Interviewer: The starting design is a nanobody against a thiopeptide-type bacteriocin biosynthesis domain-containing protein from Streptomyces.

Target sequence: MSPIPDDLARAQEEWHATYRQLAVRPRTALRQQLIHLSSEVLFHPYWQGRRSAAWAALHGAPYVRAAS

Starting nanobody: QVQLVESGGGLVQPGGSLRLSCVASGFPEKWAEYSFTGWFRQAPGKEREGLSKIDLDGGGATSYSDSVKGRFTISRDNAKNTVYLQMNSLKPEDTAVYYCARFQLETDRLELPAYWGQGTQVTVSS

The two are predicted to dock like this:
């Protein structure tokens, strides 16, 4: 298994931190940052065409909706 | 009603070029600040593959998959709600249905839904 590159790992960590801040207090700059980080993670070359893995790692839609 | 429509596909010989367009309608103009658009393709029997993206906000940061870098160029015209994919040096392995997708942050729920077009066929064959 290839280790996750540092730039991808940082982008994922920043994405989750940004998401948590937005959940507490929405701000325009954080929304813009979240979108940019989303595009960087989803289109990162590490995934090598494994689009379902990239989507699952980033979007997390089941976790977001399952919170209730 | 939110809608994405791809156009510009067709039959072309190896080495040829095509320009795809993705026209968006029904999106409020303000939502461009919280979105990006990507181009994808799916050949028969293969997983849908991401090719390129462009942020619709800011300076329009772009990225490309290794399979298309140097041959394909993504661009945007936000005034026309359109994103383009210029495809040069086309090869038979580029044969696929090409889709655009807009990823839009829904700020009230912190969700990032993707809105897909219907696809346009590109066939590269002699």
């Amino acid at each position: 298994m290839s280790p996750i590159p540092d730039d991808l790992a940082r982008a994922q960590e920043e994405w989750h931190a940004t998401y948590r801040q937005l959940a507490v207090r929405p701000r325009t700059a954080l929304r813009q940052q979240l979108i940019h980080l989303s595009s960087e993670v989803l289109f990162h070359p590490y995934w090598q065409g494994r689009r379902s893995a990239a989507w699952a790692a980033l979007h997390g839609a089941p976790y977001v909706r399952a919170a209730s | 009603q939110v809608q994405l429509v791809e156009s510009g596909g067709g039959l072309v010989q190896p080495g040829g070029s095509l320009r795809l367009s993705c026209v968006a309608s029904g999106f409020p103009e303000k939502w461009a600040e919280y979105s990006f658009t990507g181009w994808f393709r799916q050949a028969p029997g293969k997983e849908r593959e991401g090719l390129s993206k462009i942020d619709l906000d800011g300076g329009g940061a772009t990225s490309y998959s290794d399979s298309v870098k140097g041959r394909f160029t993504i661009s945007r015209d936000n005034a026309k709600n359109t994103v383009y994919l210029q495809m040069n040096s086309l090869k038979p392995e580029d044969t696929a249905v090409y889709y655009c997708a807009r990823f839009q942050l829904e700020t009230d729920r912190l969700e990032l839904p993707a809105y897909w077009g219907q696809g346009t066929q590109v066939t590269v064959s002699s």

How does it sit, numbering each chain sequentially rather than by an antibody scheme?

Designer: It lies against a mostly helical surface. In CDR1, Tyr34 meets target Thr28, Arg31 and Gln32, while Phe36 covers target Ser38, Ser39, Leu42 and Phe43. From CDR2, Lys53 and Asp55 hydrogen-bond to target Ser39. CDR3 places Phe103 against target Leu42 and Trp55, and Leu110 against target Tyr19, Leu22 and Ala23. All structures and outcomes here come from computation, not measurement.

Interviewer: With that as the reference, what does Ser35Arg do in CDR1?

Designer: Computed binding goes down. The serine only grazes target Ile35, and the mutant cannot be placed reliably. A long, charged side chain may be hard to accommodate beside that hydrophobic residue.

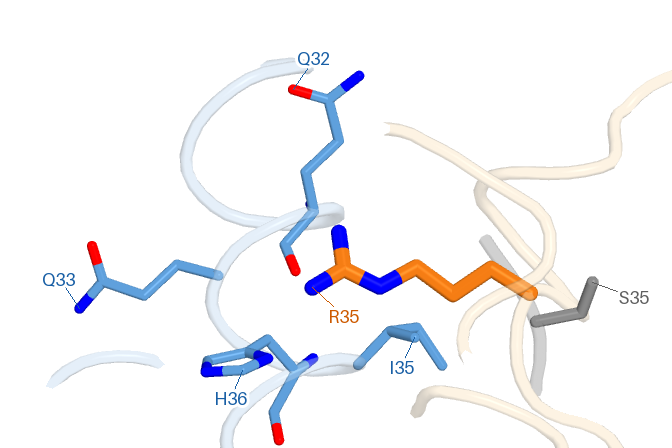
Ser35Arg laid onto the reference pose near target Gln32, Ile35 and His36, with the old side chain gray, the new one orange and target residues blue. Each close-up shows one of several predicted models, with close polar atoms joined by dashes; only those that persist from model to model count as bonds in the text.

Interviewer: And Tyr34Phe, next door?

Designer: The score is about level, so tyrosine stays. It rests on target Thr28, Arg31 and Gln32 and hydrogen-bonds to Thr28. Phenylalanine keeps the ring without the hydroxyl, which suggests the hydroxyl is dispensable, although this mutant's pose is uncertain.

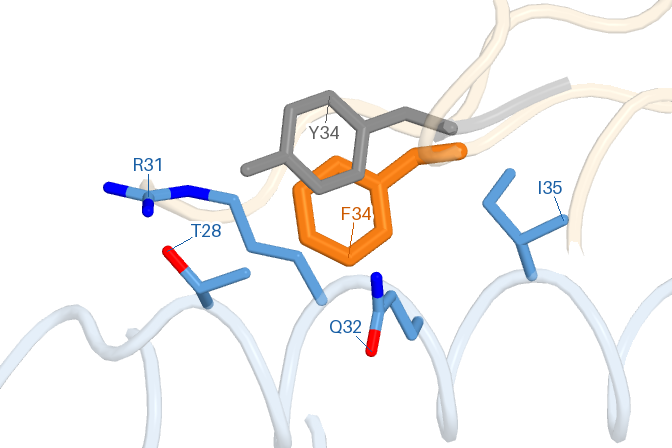
Tyr34Phe laid onto the reference pose, with target Thr28, Arg31 and Gln32.

Interviewer: What happens with Asp55His in CDR2?

Designer: The modelled interaction gets much stronger, and this mutant becomes the reference. Aspartate hydrogen-bonds to target His36 and Ser39. Histidine keeps the bond to Ser39 and lays its ring against target Ile35 and His36. Binder Asp57 now bonds to target His36, and binder Glu33 to target Gln32. A ring that can both pack and hydrogen-bond seems to suit this partly polar, partly greasy patch.

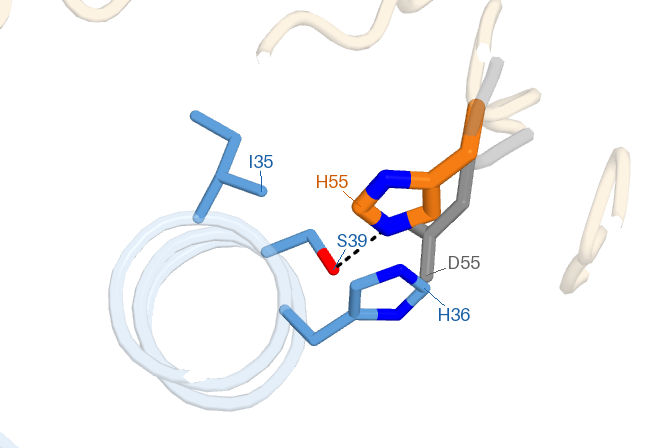
Asp55His beside target Ile35, His36 and Ser39.

Interviewer: How does Ser35Phe/Leu105Trp compare?

Designer: It is far inferior by the score. In the reference, Ser35 brushes target Ile35, and Leu105 in CDR3 sits against target Arg31 and Leu34. The mutant has no dependable pose. Large aromatics may crowd this helix, but the loss cannot be assigned to either substitution alone.

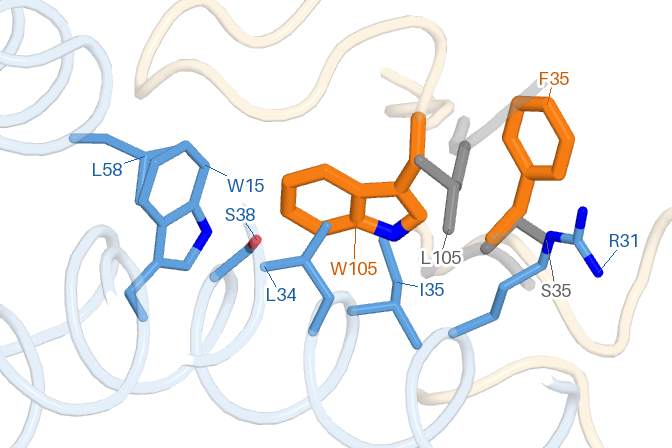
Ser35Phe/Leu105Trp laid onto the reference pose, with target Arg31, Leu34 and Ile35 among the residues drawn.

Interviewer: What about Phe36Pro?

Designer: Computed binding goes down sharply. The binder's phenylalanine spans target Ile35, Ser38, Ser39 and Phe43, in the middle of the site, and with proline no convincing placement emerges. Proline removes the aromatic surface and restricts the backbone, and either effect could matter.

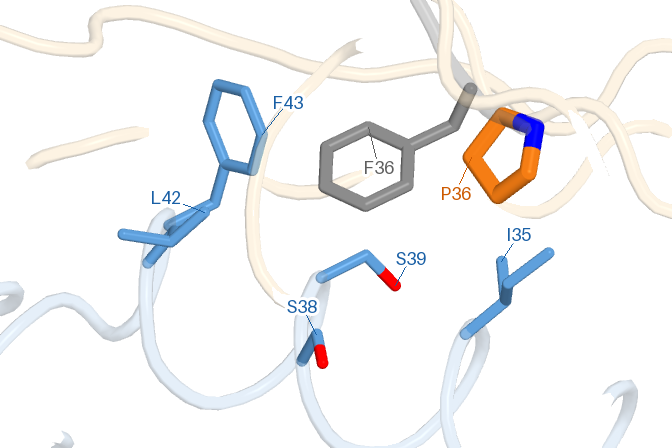
Phe36Pro with target Ile35, Ser38, Ser39, Leu42 and Phe43.

Interviewer: And Pro113Lys in CDR3?

Designer: This mutant is superior by the score and becomes the reference, keeping His55. Proline makes no steady contact, and lysine only skims target Trp55, while binder Phe36 regains its contact with target Leu42. Such a light touch explains little. Possibly the loop settles more easily without proline's constraint.

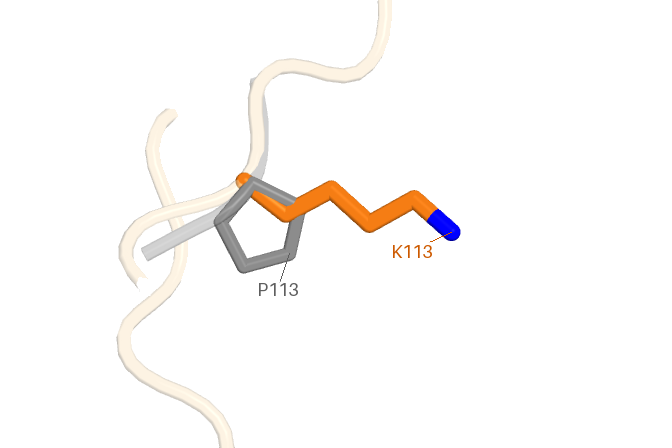
Pro113Lys, with no target residue close enough to be drawn.

Interviewer: What does Gly59Ser do in CDR2?

Designer: Computed binding hardly moves. Glycine has no persistent contact, and serine just reaches target His36. This peripheral position appears to accept a small side chain, but the reference keeps glycine.

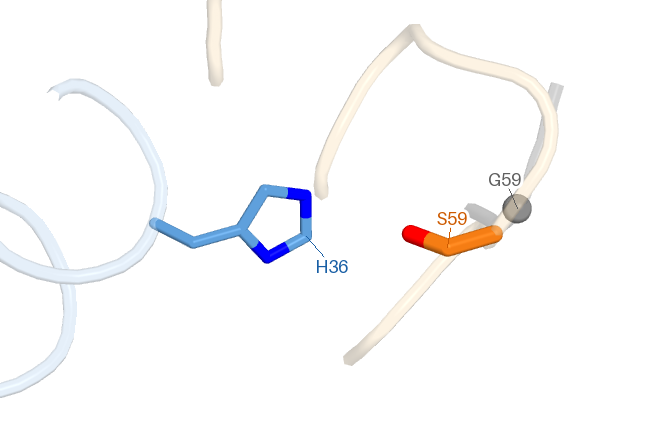
Gly59Ser near target His36.

Interviewer: How does Leu112Tyr fare in CDR3?

Designer: The modelled interaction gets weaker. Leucine leans on target Trp55. Tyrosine does too, and also reaches target Ile35 and Ser38, hydrogen-bonding to the serine. Elsewhere, however, binder Glu33 loses a hydrogen bond to target Gln32, binder Phe36 leaves target Leu42, and the backbone bond between binder Arg48 and target Arg51 disappears. The larger ring may gain local contact at the expense of the wider fit.

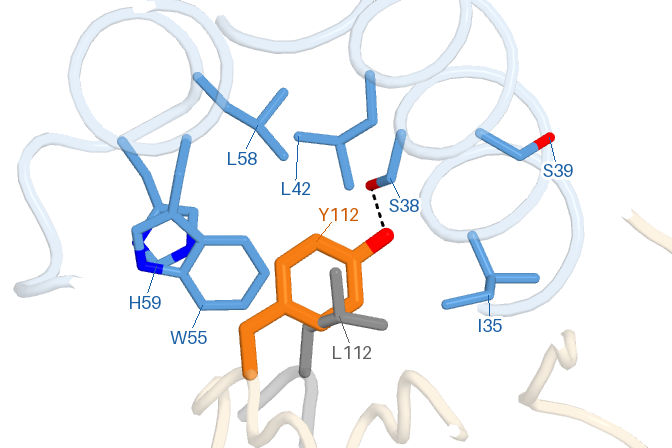
Leu112Tyr among target residues including Ile35, Ser38 and Trp55.

Interviewer: And Ser35Asp/Leu112Phe together?

Designer: Computed binding goes down a long way. Aspartate gives up serine's faint contact with target Ile35, while phenylalanine spreads from target Trp55 to Ile35 and Ser38. Binder Thr107 gains target Arg31, but binder Phe36 loses target Ser38, and framework Arg48 and Gly50 lose their backbone bonds to target Arg51 and Gly49. The ring may displace the binder, and a charge near isoleucine may be costly, but this pair does not separate those effects.

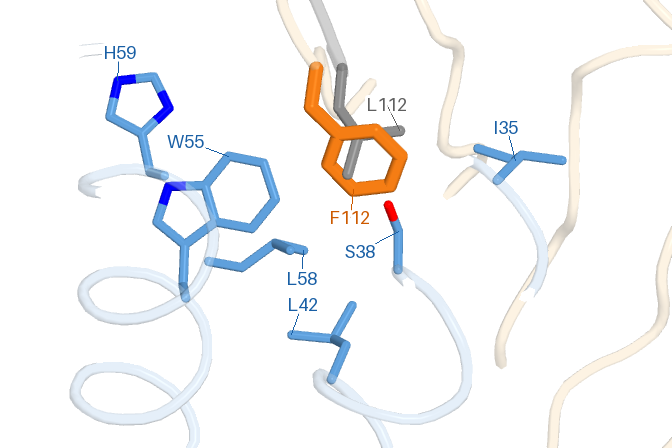
The Leu112Phe substitution of the pair, with target Ile35, Ser38 and Trp55.

Interviewer: What about Ser35Met alone?

Designer: By the score it is inferior. Methionine makes only glancing contact with target Ile35, as serine does, and binder Leu110 loses a backbone hydrogen bond to target Tyr19. Since neutral methionine and charged arginine both fall short here, size looks like a shared difficulty.

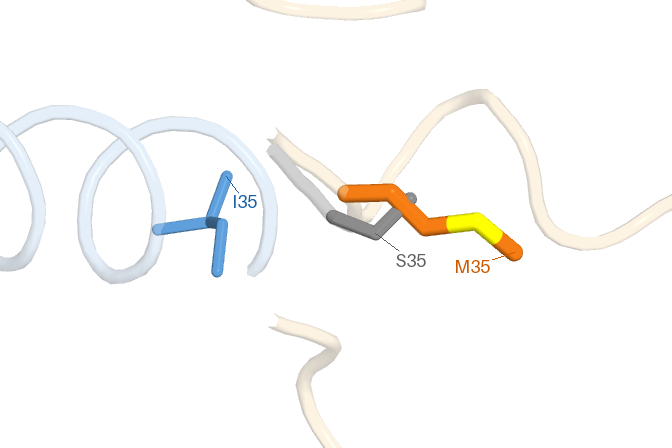
Ser35Met beside target Ile35.

Interviewer: What comes of Glu33Asn in CDR1?

Designer: The modelled interaction is essentially unchanged, and so the reference stands. Glutamate bonds to target Gln32 through both backbone and side chain, whereas asparagine keeps only the backbone bond. The side-chain bond probably adds little, as is common where water competes.

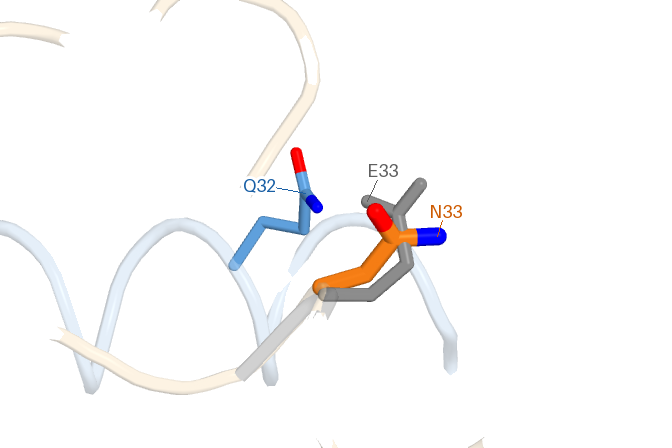
Glu33Asn beside target Gln32.

Interviewer: How about Phe36Trp?

Designer: Here the modelled interaction gets weaker. Tryptophan still covers target Ile35, Ser39, Leu42 and Phe43, and exchanges packing on target Ser38 for a hydrogen bond. But binder His55 comes off target Ile35, and framework Glu47 and Arg48 lose their bonds to target Ser52 and Arg51. The bigger ring plausibly pushes other parts of the interface apart.

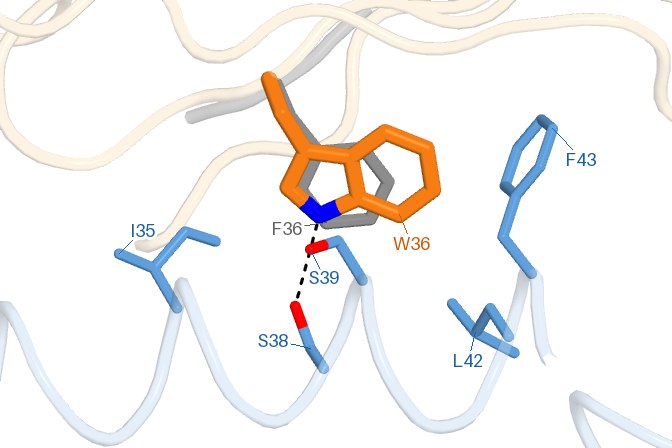
Phe36Trp with target Ile35, Ser38, Ser39, Leu42 and Phe43.

Interviewer: And Glu33Pro?

Designer: It scores about the same and is not carried forward. The hydrogen bonds to target Gln32 give way to faint contact with target Gln32 and Ile35, and binder Leu110 loses its backbone bond to target Tyr19. Even the backbone bond at binder position 33 therefore seems optional.

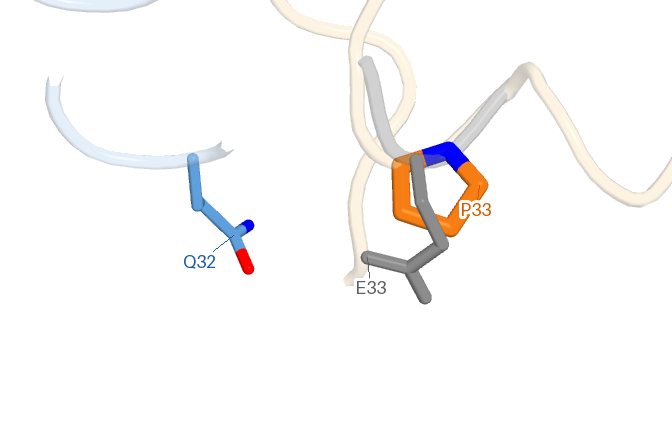
Glu33Pro beside target Gln32.

Interviewer: What does Lys53Phe do in CDR2?

Designer: Computed binding holds steady, and lysine stays. Both side chains lie against target Ser39 and Phe43. Phenylalanine cannot make lysine's hydrogen bond to Ser39, and binder Phe36 slips off target Leu42. Either the ring compensates or packing is this position's main contribution.

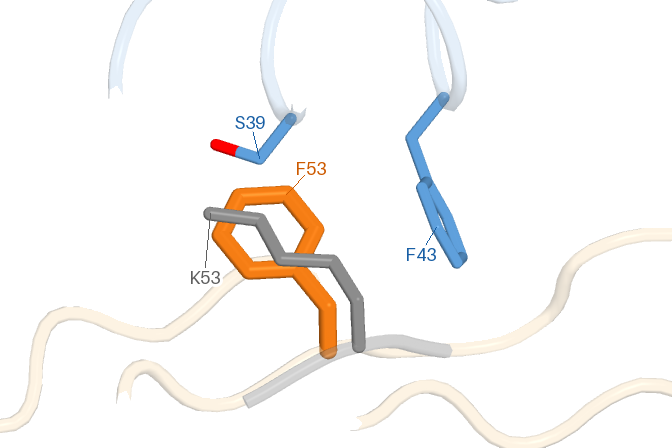
Lys53Phe with target Ser39 and Phe43.

Interviewer: And Phe103Ile in CDR3?

Designer: The score shows no real change, so the reference remains. Phenylalanine touches target Leu42 and Trp55, while isoleucine keeps only Trp55. Binder Phe36 also loses target Leu42, but binder Thr107 and Leu112 pick up target Arg31 and Ser38, respectively. Those gains may balance the losses.

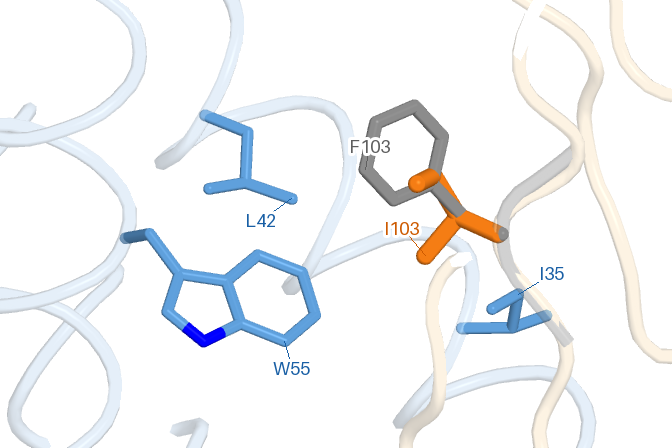
Phe103Ile with target Ile35, Leu42 and Trp55.

Interviewer: What happens with Gly59Ser/Phe103Tyr?

Designer: Computed binding goes up, and both substitutions enter the reference. Serine lightly touches target His36, and tyrosine keeps phenylalanine's contacts with target Leu42 and Trp55. Gly59Ser alone is neutral, which points to tyrosine, though it might need the serine. The contacts do not explain the gain: no hydrogen bond appears for tyrosine's hydroxyl, binder Phe36 loses target Leu42, and framework Glu47 and Arg48 lose their bonds to the target.

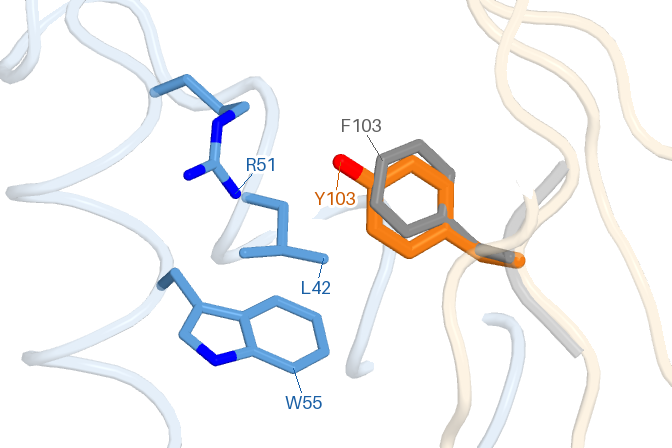
The Phe103Tyr substitution of the pair, with target Leu42, Arg51 and Trp55.

Interviewer: Which design is best overall?

Designer: The one carrying Asp55His/Gly59Ser/Phe103Tyr/Pro113Lys. It is far superior to the start by the score, and its interface is predicted with confidence.

Final nanobody: QVQLVESGGGLVQPGGSLRLSCVASGFPEKWAEYSFTGWFRQAPGKEREGLSKIHLDGSGATSYSDSVKGRFTISRDNAKNTVYLQMNSLKPEDTAVYYCARYQLETDRLELKAYWGQGTQVTVSS

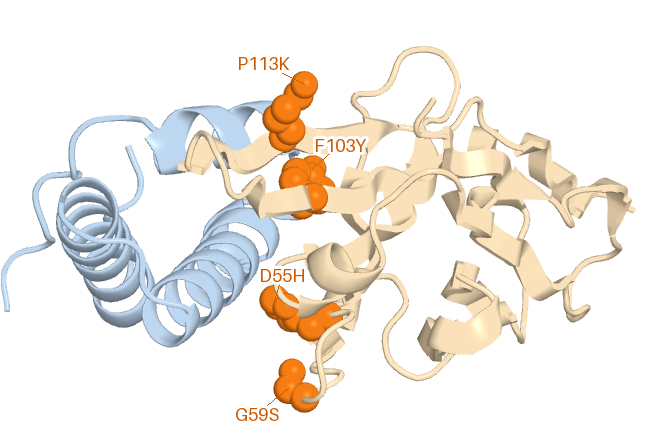
The whole final complex, with the target pale blue, the binder pale orange and side chains that differ from the start as orange spheres.

Interviewer: So what does this target want from a binder?

Designer: The predictions favor closely fitted rings along the target helix from Ile35 to Phe43. On the binder, that means phenylalanine at 36, histidine at 55 to combine packing with a hydrogen bond to target Ser39, and tyrosine at 103, accompanied by Ser59, against target Leu42 and Trp55. Around these, binder Tyr34, Phe40, Lys53, Leu105, Leu110, Leu112 and Trp116 extend the packing, while Asp57 and the backbone of Gly50 add hydrogen bonds. Lysine is preferred to proline at binder position 113, and positions 33, 34 and 53 tolerate the substitutions described.

They also favor keeping the small serine at binder position 35 and leucine at 112. The things to avoid are bulky side chains at 35, proline or tryptophan at 36, and tyrosine, perhaps any aromatic, at 112, where extra local contacts come with weaker predicted binding.